# Side-chain requirements of a nanobody against the ribonuclease P protein

The site considered here, on the ribonuclease P protein component from the Terrabacteria group, poses a problem of mixed chemistry. Exposed backbone, small nonpolar side chains and charges of both signs lie close together, so a binder must cover hydrophobic surface while satisfying the polar groups around it. Nothing was measured in a laboratory: the structures are computed, as is the effect of every substitution.

Target sequence: MKKEYRVRKHREFDRIIHAGAKVKTPHYTIYVEKAEGQPHARIGLAVSKKNGNAVTRVRIKRQVRAMVSRHFDGKPRLNLIIVIRPSFSPSQKQGNEEELAKALAQIKDTAIE

Starting nanobody: QVQLVESGGGLVQAGGSLRLSCAASGRTFSNLAMGWFRQAPGKERESVAAISWIGGRTHYADSVKGRFTISRDNSKNTVYLQMNSLKPEDTAVYYCAASQQVSWGSESYYDYWGQGTQVTVSS

The two are predicted to dock like this:
Amino acid sequence: MKKEYRVRKHREFDRIIHAGAKVKTPHYTIYVEKAEGQPHARIGLAVSKKNGNAVTRVRIKRQVRAMVSRHFDGKPRLNLIIVIRPSFSPSQKQGNEEELAKALAQIKDTAIE
Amino acid sequence: QVQLVESGGGLVQAGGSLRLSCAASGRTFSNLAMGWFRQAPGKERESVAAISWIGGRTHYADSVKGRFTISRDNSKNTVYLQMNSLKPEDTAVYYCAASQQVSWGSESYYDYWGQGTQVTVSS
């Protein structure tokens, strides 16, 4: 995922998690807001330290980024934060992807103006 | 954090119309899904209409479809319920509610509630 499509600042993470609309699933909580002044979506990931050590958390982020790239086209003007819950297991690849894809579809459907 | 105040209730004859308003104050209104609920005497509170956090999706109870319209104006931090072709069965206290979740329909999704406004439809 290109850097321009990432939410990077801690303040933006905090704002979106605090005030955004949300979708909660067994392994993810996704916060969303309408983005202003940008031509496309931006996406940030947060992985709990409870998911494992630094190597494990990097692996989880890589898996989820790949799934987001397959299931979210980045065209909607939205800011998303995907919080990966402690219950997430990277070994459950098909189930993780199906769950995320459904949540992203729900966000896109409810974000229609 | 979010306060909701309903207005526009009153007494109206069957077949008439009313427009309810719900003014929101506090946190960002544009990130909240909004709903209208109603409670008739001796009955459980029920969902009437809901509108998505951005405004493009709506849902209605079967008993009000085609007669009621929910809408929102984010510049005024207000959600509306236009009620047409009113029936005596629509008599209830109407509550405005708000949720941070993108889902709607279940009362349990709504975190913030107004005090309610009475609507009475006479024969």

Both chains are numbered sequentially, not by an antibody scheme. On the target, a helix ending at Ala19 leads into the strand from Gly20 to Lys24. Beside it lie a second strand, Tyr31 to Lys34, and the C-terminal helix, which includes Gln106 to Ala111 and ends in a short tail. Every substitution is in the nanobody, and each mutant is made from, and compared with, the parent sequence, meaning the best design up to that point.

## CDR3 and CDR1 along the Gly20 strand

Changing Val102 to Leu in CDR3 gives a mutant predicted to bind more weakly. The valine pairs its backbone with target Lys22 and nestles between strand and helix, against Ala21, Lys22, Val23, Gln106 and Thr110. Leucine yields no reliable model of the complex, perhaps because it is too long for this space.

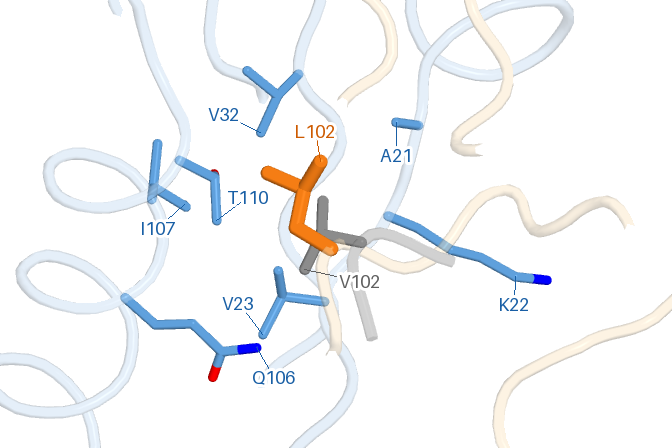
Val102 to Leu near target Ala21, Val23 and Thr110, with the old side chain gray, the new one orange and target residues blue. Each close-up shows one of several predicted models, with close polar atoms joined by dashes; some don't hold up in repeat predictions, and the text doesn't count them.

With Val102 to Phe, the mutant is also expected to be a weaker binder. No dependable pose emerges for the ring. Both replacements are hydrophobic, which suggests that size or shape is the obstacle.

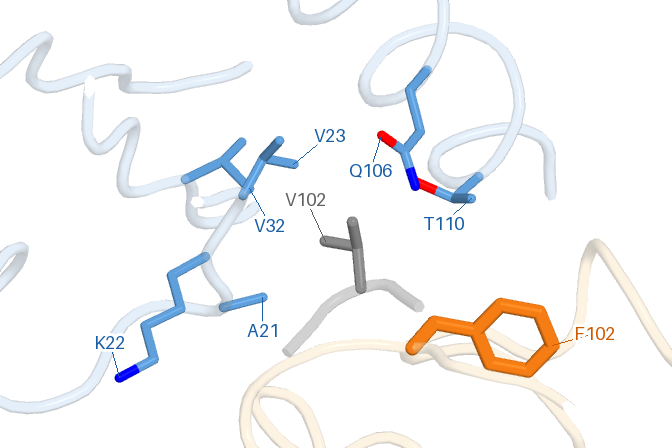
Val102 to Phe, overlaid on the parent pose, near target Ala21, Val23 and Thr110.

Asn31 to Thr, in CDR1, is predicted to weaken binding. Asparagine hydrogen bonds to the backbone of target Ala19 and rests against Gly20. Threonine's hydroxyl may not reach as far as the amide, although the mutant's placement is too uncertain to tell.

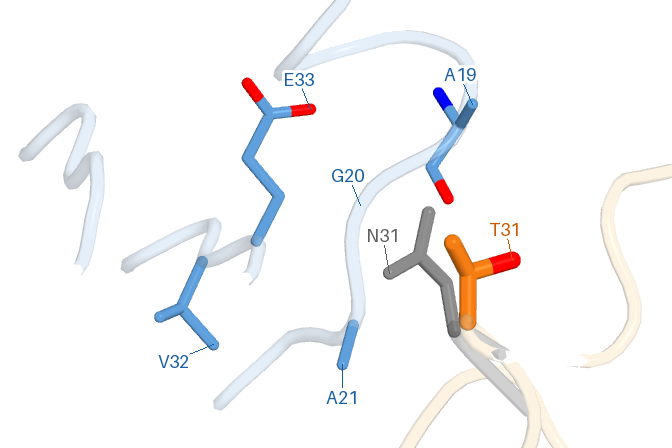
Asn31 to Thr, overlaid on the parent pose, near target Ala19, Gly20 and Ala21.

The CDR3 substitution Gln100 to His is expected to make a weaker binder. Glutamine hydrogen bonds to the backbone of target Gly20 while its own main chain pairs with Lys22. The histidine mutant cannot be placed reliably, and a stiff ring may follow that backbone less well than a flexible chain.

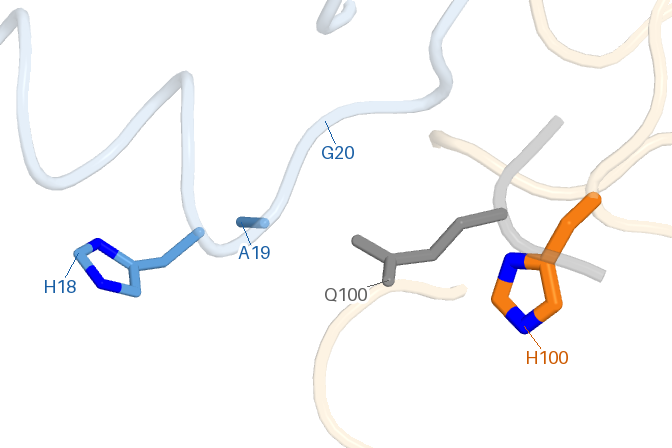
Gln100 to His beside target His18, Ala19 and Gly20.

## CDR2 and the C-terminal helix

The Trp53 to Gly mutant, altered in CDR2, is predicted to bind more weakly. Tryptophan covers target Ala21, Val32, Glu33 and Ala111 and hydrogen bonds to Thr110, linking both strands to the helix. Glycine supplies neither the surface nor the side-chain donor, which plausibly explains why no convincing complex forms.

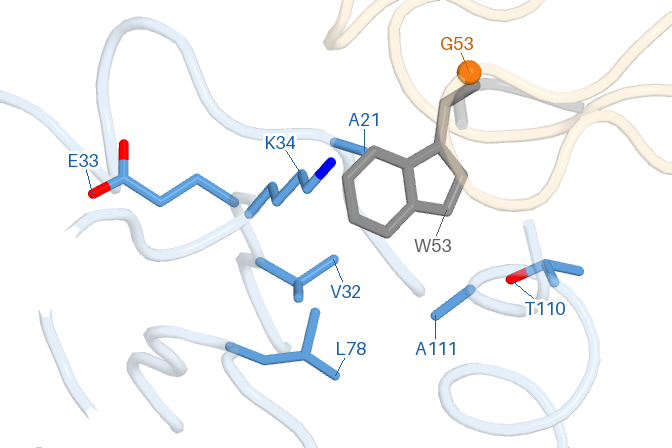
Trp53 to Gly, overlaid on the parent pose, near target Ala21, Val32, Thr110 and Ala111.

Arg27 to Ala in CDR1, combined with Ile54 to Tyr in CDR2, gives an expected weaker binder. In the parent sequence, the arginine hydrogen bonds to the backbone of target His18, and the isoleucine lies against Lys34, Ala111 and Glu113. The mutant's pose is uncertain, and either the missing donor or the added bulk could be responsible.

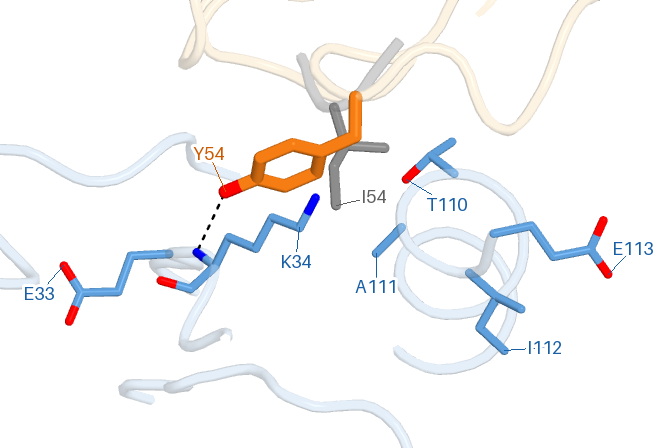
Ile54 to Tyr near target Lys34, Ala111 and Glu113.

Ile54 to Thr with Arg57 to Asp, both in CDR2, is likewise predicted to bind more weakly. Arg57 forms a salt bridge with target Asp109, so aspartate would set acid against acid, while threonine makes position 54 more polar. No trustworthy pose is obtained, and the two effects cannot be separated.

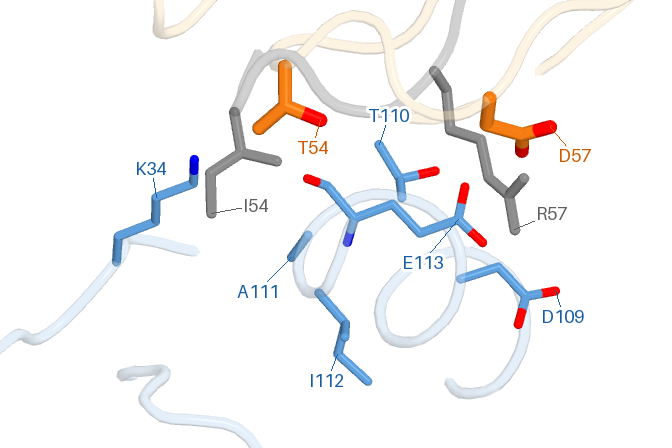
Ile54 to Thr and Arg57 to Asp near target Lys34, Asp109 and Ala111.

The mutant pairing Ile54 to Gly with Ser103 to Asp in CDR3 is predicted to bind far more tightly, and becomes the parent sequence. Isoleucine's packing gives way to main-chain hydrogen bonds from nanobody Gly54, Gly55 and Gly56 to target Thr110. Position 103 trades a hydrogen bond to Gln106 for packing against Thr110, which nanobody Arg57 now touches too. Arg57 loses its salt bridge, and Val102 its contact with target Val23. Glycine may let CDR2 settle closer to the helix end, but neither substitution is tested alone.

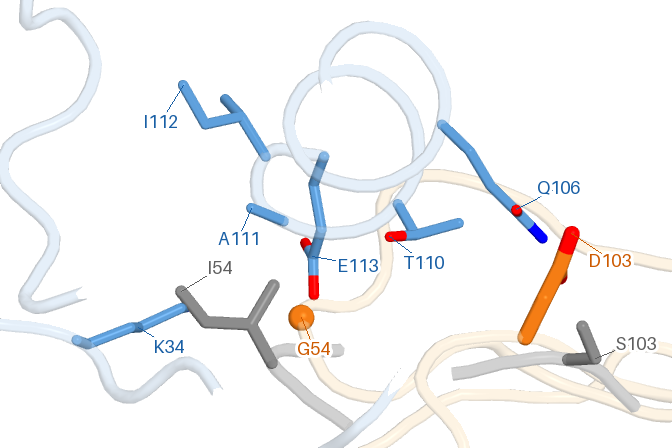
Ile54 to Gly and Ser103 to Asp near target Lys34, Gln106 and Thr110.

## The cleft between strands and helix

In this new background, Val102 to Gln is expected to give a much weaker binder. Valine still sits among target Ala21, Lys22, Gln106 and Thr110, whereas the glutamine mutant has no credible pose. Like leucine and phenylalanine, glutamine is longer than valine, again suggesting limited room.

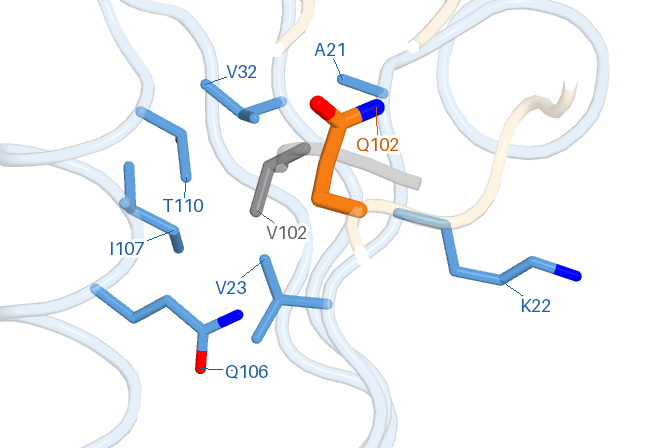
Val102 to Gln near target Ala21, Lys22, Gln106 and Thr110.

Gly56 to Arg together with Asp103 to Arg is predicted to weaken binding greatly. Both original residues meet target Thr110, glycine through a backbone hydrogen bond and aspartate through packing. The complex is no longer modelled with confidence, possibly because one or both long cations crowd the helix.

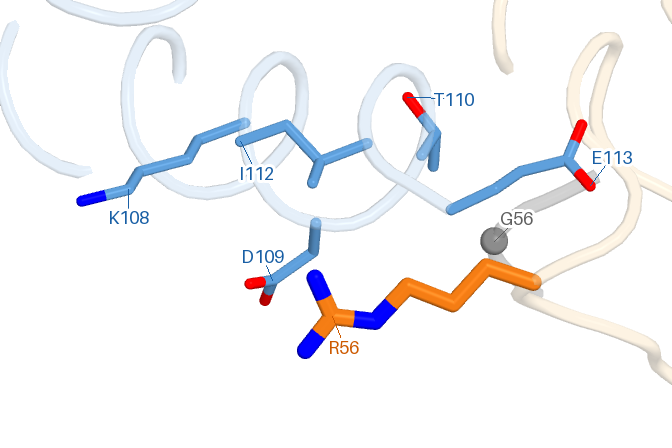
Gly56 to Arg near target Asp109, Thr110 and Ile112.

For Trp53 to Tyr, the prediction is much weaker binding. In this parent sequence, tryptophan keeps its earlier contacts and also reaches target Lys34 and Leu78. Tyrosine gives no reliable pose, so aromatic character alone seems insufficient. The indole's breadth and the position of its NH probably both matter.

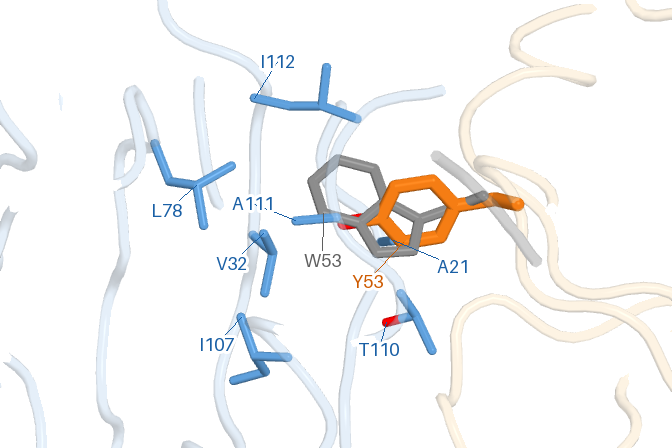
Trp53 to Tyr near target Ala21, Val32, Leu78 and Thr110.

## CDR3 and the helix ending at Ala19

The Gln100 to Arg mutant is predicted to bind more tightly and is carried forward. Glutamine had by now retained only its backbone pairing with target Lys22. Arginine keeps this, packs against Ala19 and Lys22, and hydrogen bonds to the backbone of Ile17, His18 and Gly20. Helix ends expose carbonyl oxygens, which a long cation with several donors is well suited to cap. Nanobody Thr28, Asn31 and Gly54 also gain contacts, with target Ala19, Ala21 and Ile112 respectively.

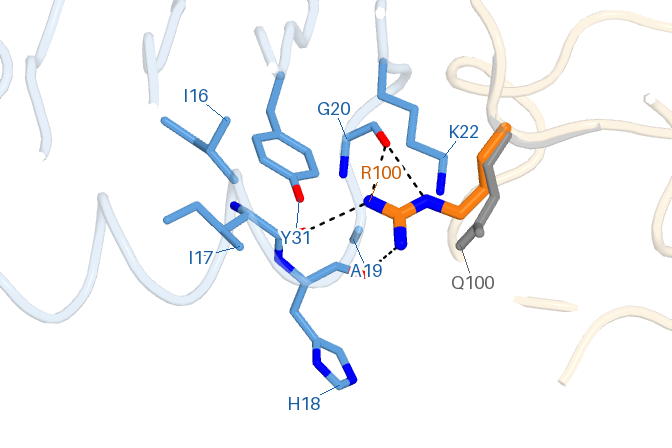
Gln100 to Arg near target Ile17, His18, Gly20 and Lys22.

Arg100 to Tyr is expected to produce a far weaker binder. A single hydroxyl cannot reproduce arginine's bonds to target Ile17, His18 and Gly20, and the mutant finds no convincing pose. As with histidine, a ring appears ill suited here.

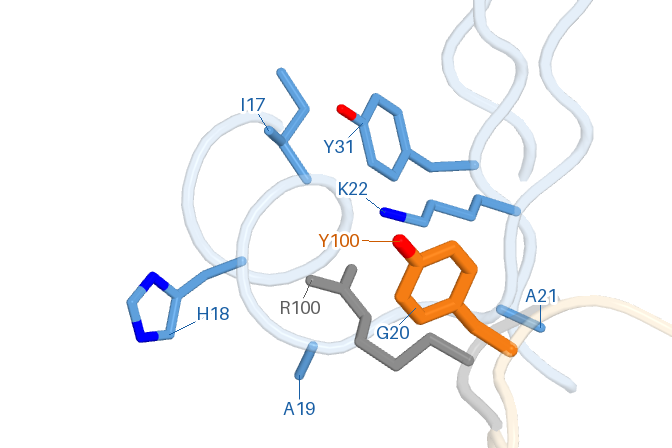
Arg100 to Tyr, overlaid on the parent pose, near target Ile17, His18 and Gly20.

Trp104 to Ala with Gly105 to Trp, further along CDR3, is predicted to tighten binding, and this mutant becomes the parent sequence. Neither position touches the target consistently before or after, although Trp104 met Thr110 in the starting design. Nanobody Arg57 regains its salt bridge with target Asp109, while the Thr28 contact with Ala19 and the Gly54 bond to Ile112 disappear. These contacts do not clearly explain the gain, which may reflect a change in loop shape.

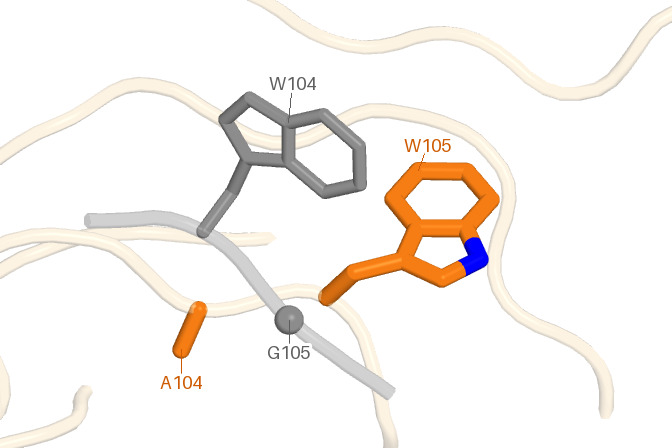
Trp104 to Ala and Gly105 to Trp, with no target residue close enough to be drawn.

## The CDR2 turn and its neighbours

Combining Trp53 to Asp with Gly54 to Val gives a mutant predicted to bind far more weakly. It puts a small acid in place of the indole that covers target Ala21, Val32 and Leu78, and adds branching where glycine's backbone meets Thr110. No dependable complex results. Earlier substitutions at position 53 suggest that losing tryptophan could suffice, leaving valine's share unknown.

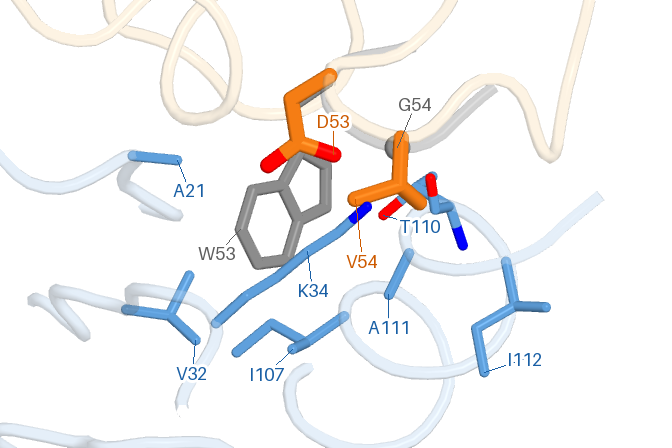
Trp53 to Asp and Gly54 to Val, overlaid on the parent pose, near target Val32, Lys34 and Thr110.

Asn31 to Tyr with Gly54 to Ser is expected to be a weaker binder. Tyrosine gives up the hydrogen bond to target Ala19, packs against Gly20, Ala21, Glu33 and Lys34, and bonds to the Lys34 backbone. Serine bonds to Lys34 and touches Ala111, but lacks glycine's backbone link to Thr110. Nanobody Gly56 loses that link as well, and Trp53 leaves target Glu33. The added contacts apparently fail to repay these losses.

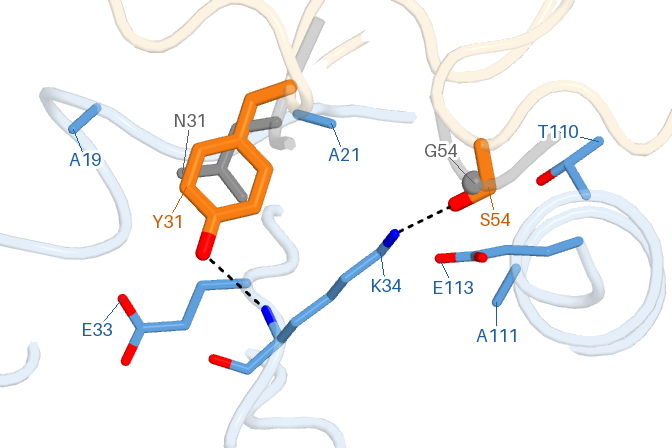
Asn31 to Tyr and Gly54 to Ser near target Ala19, Glu33, Lys34 and Thr110.

Ser52 to Arg, in CDR2, is predicted to bind much more weakly. Serine tucks against target Thr110 and hydrogen bonds to its backbone, whereas arginine forms a salt bridge with Glu113. Nanobody Trp53 and Gly54 both lose their bonds to Thr110, and Trp53 its packing against Lys34. The long side chain probably displaces the turn.

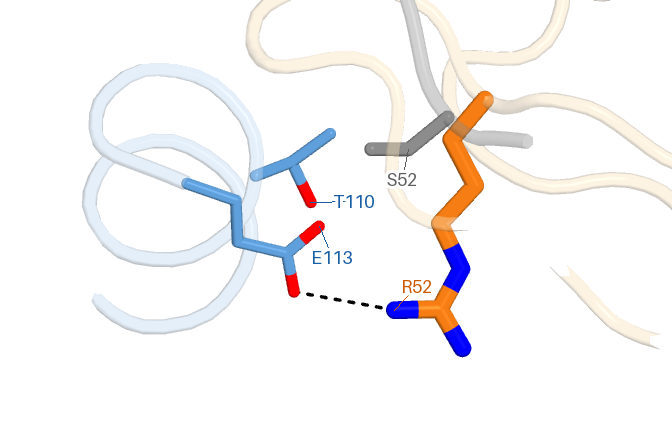
Ser52 to Arg near target Thr110 and Glu113.

The Gly55 to Asp mutant is expected to be a far weaker binder. Glycine only grazes target Thr110 and Glu113, and aspartate only brushes Lys34 and Ile112. Yet nanobody Gly54 and Gly56 lose their bonds to Thr110, and Arg57 its salt bridge. Glycine may permit a turn geometry that aspartate disfavors, or the acidic C-terminus of the target may repel the new charge.

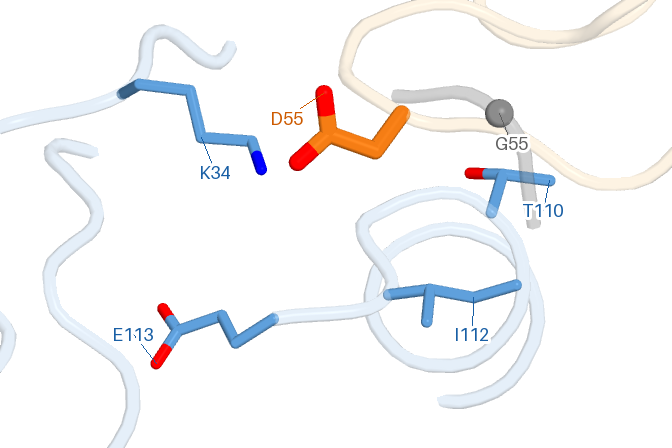
Gly55 to Asp near target Lys34, Thr110, Ile112 and Glu113.

## What the target asks of a binder

The best design carries Ile54 to Gly, Gln100 to Arg, Ser103 to Asp, Trp104 to Ala and Gly105 to Trp. Its interface is confidently modelled, and it is predicted to bind far more tightly than the starting nanobody.

Final sequence: QVQLVESGGGLVQAGGSLRLSCAASGRTFSNLAMGWFRQAPGKERESVAAISWGGGRTHYADSVKGRFTISRDNSKNTVYLQMNSLKPEDTAVYYCAASRQVDAWSESYYDYWGQGTQVTVSS

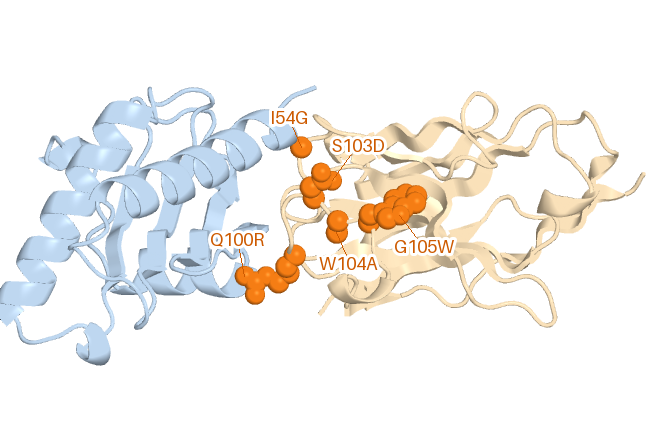
The whole final complex, with the target pale blue, the nanobody pale orange and side chains that differ from the start as orange spheres.

The predictions favor a binder that satisfies the exposed backbone at both helix ends and fills the nonpolar space between them. At nanobody position 100 they favor arginine, which in the final model bonds to target Ile17 and Gly20 despite the like charge of nearby Lys22. Asn31 and Arg27 add bonds to the same stretch of target backbone. The centre calls for a broad indole at position 53 and a compact valine at 102.

Around target Thr110, the preferred arrangement is a small Ser52 and glycines from 54 to 56, with Arg57 facing Asp109. Gly54 and Asp103 are supported only as a pair, as are Ala104 and Trp105.

The predictions argue against longer side chains at 102, rings at 100, replacement of Trp53, and bulk or charge within the turn at positions 52 and 55. New side-chain contacts appear to be a poor bargain when they cost the backbone hydrogen bonds to target Thr110.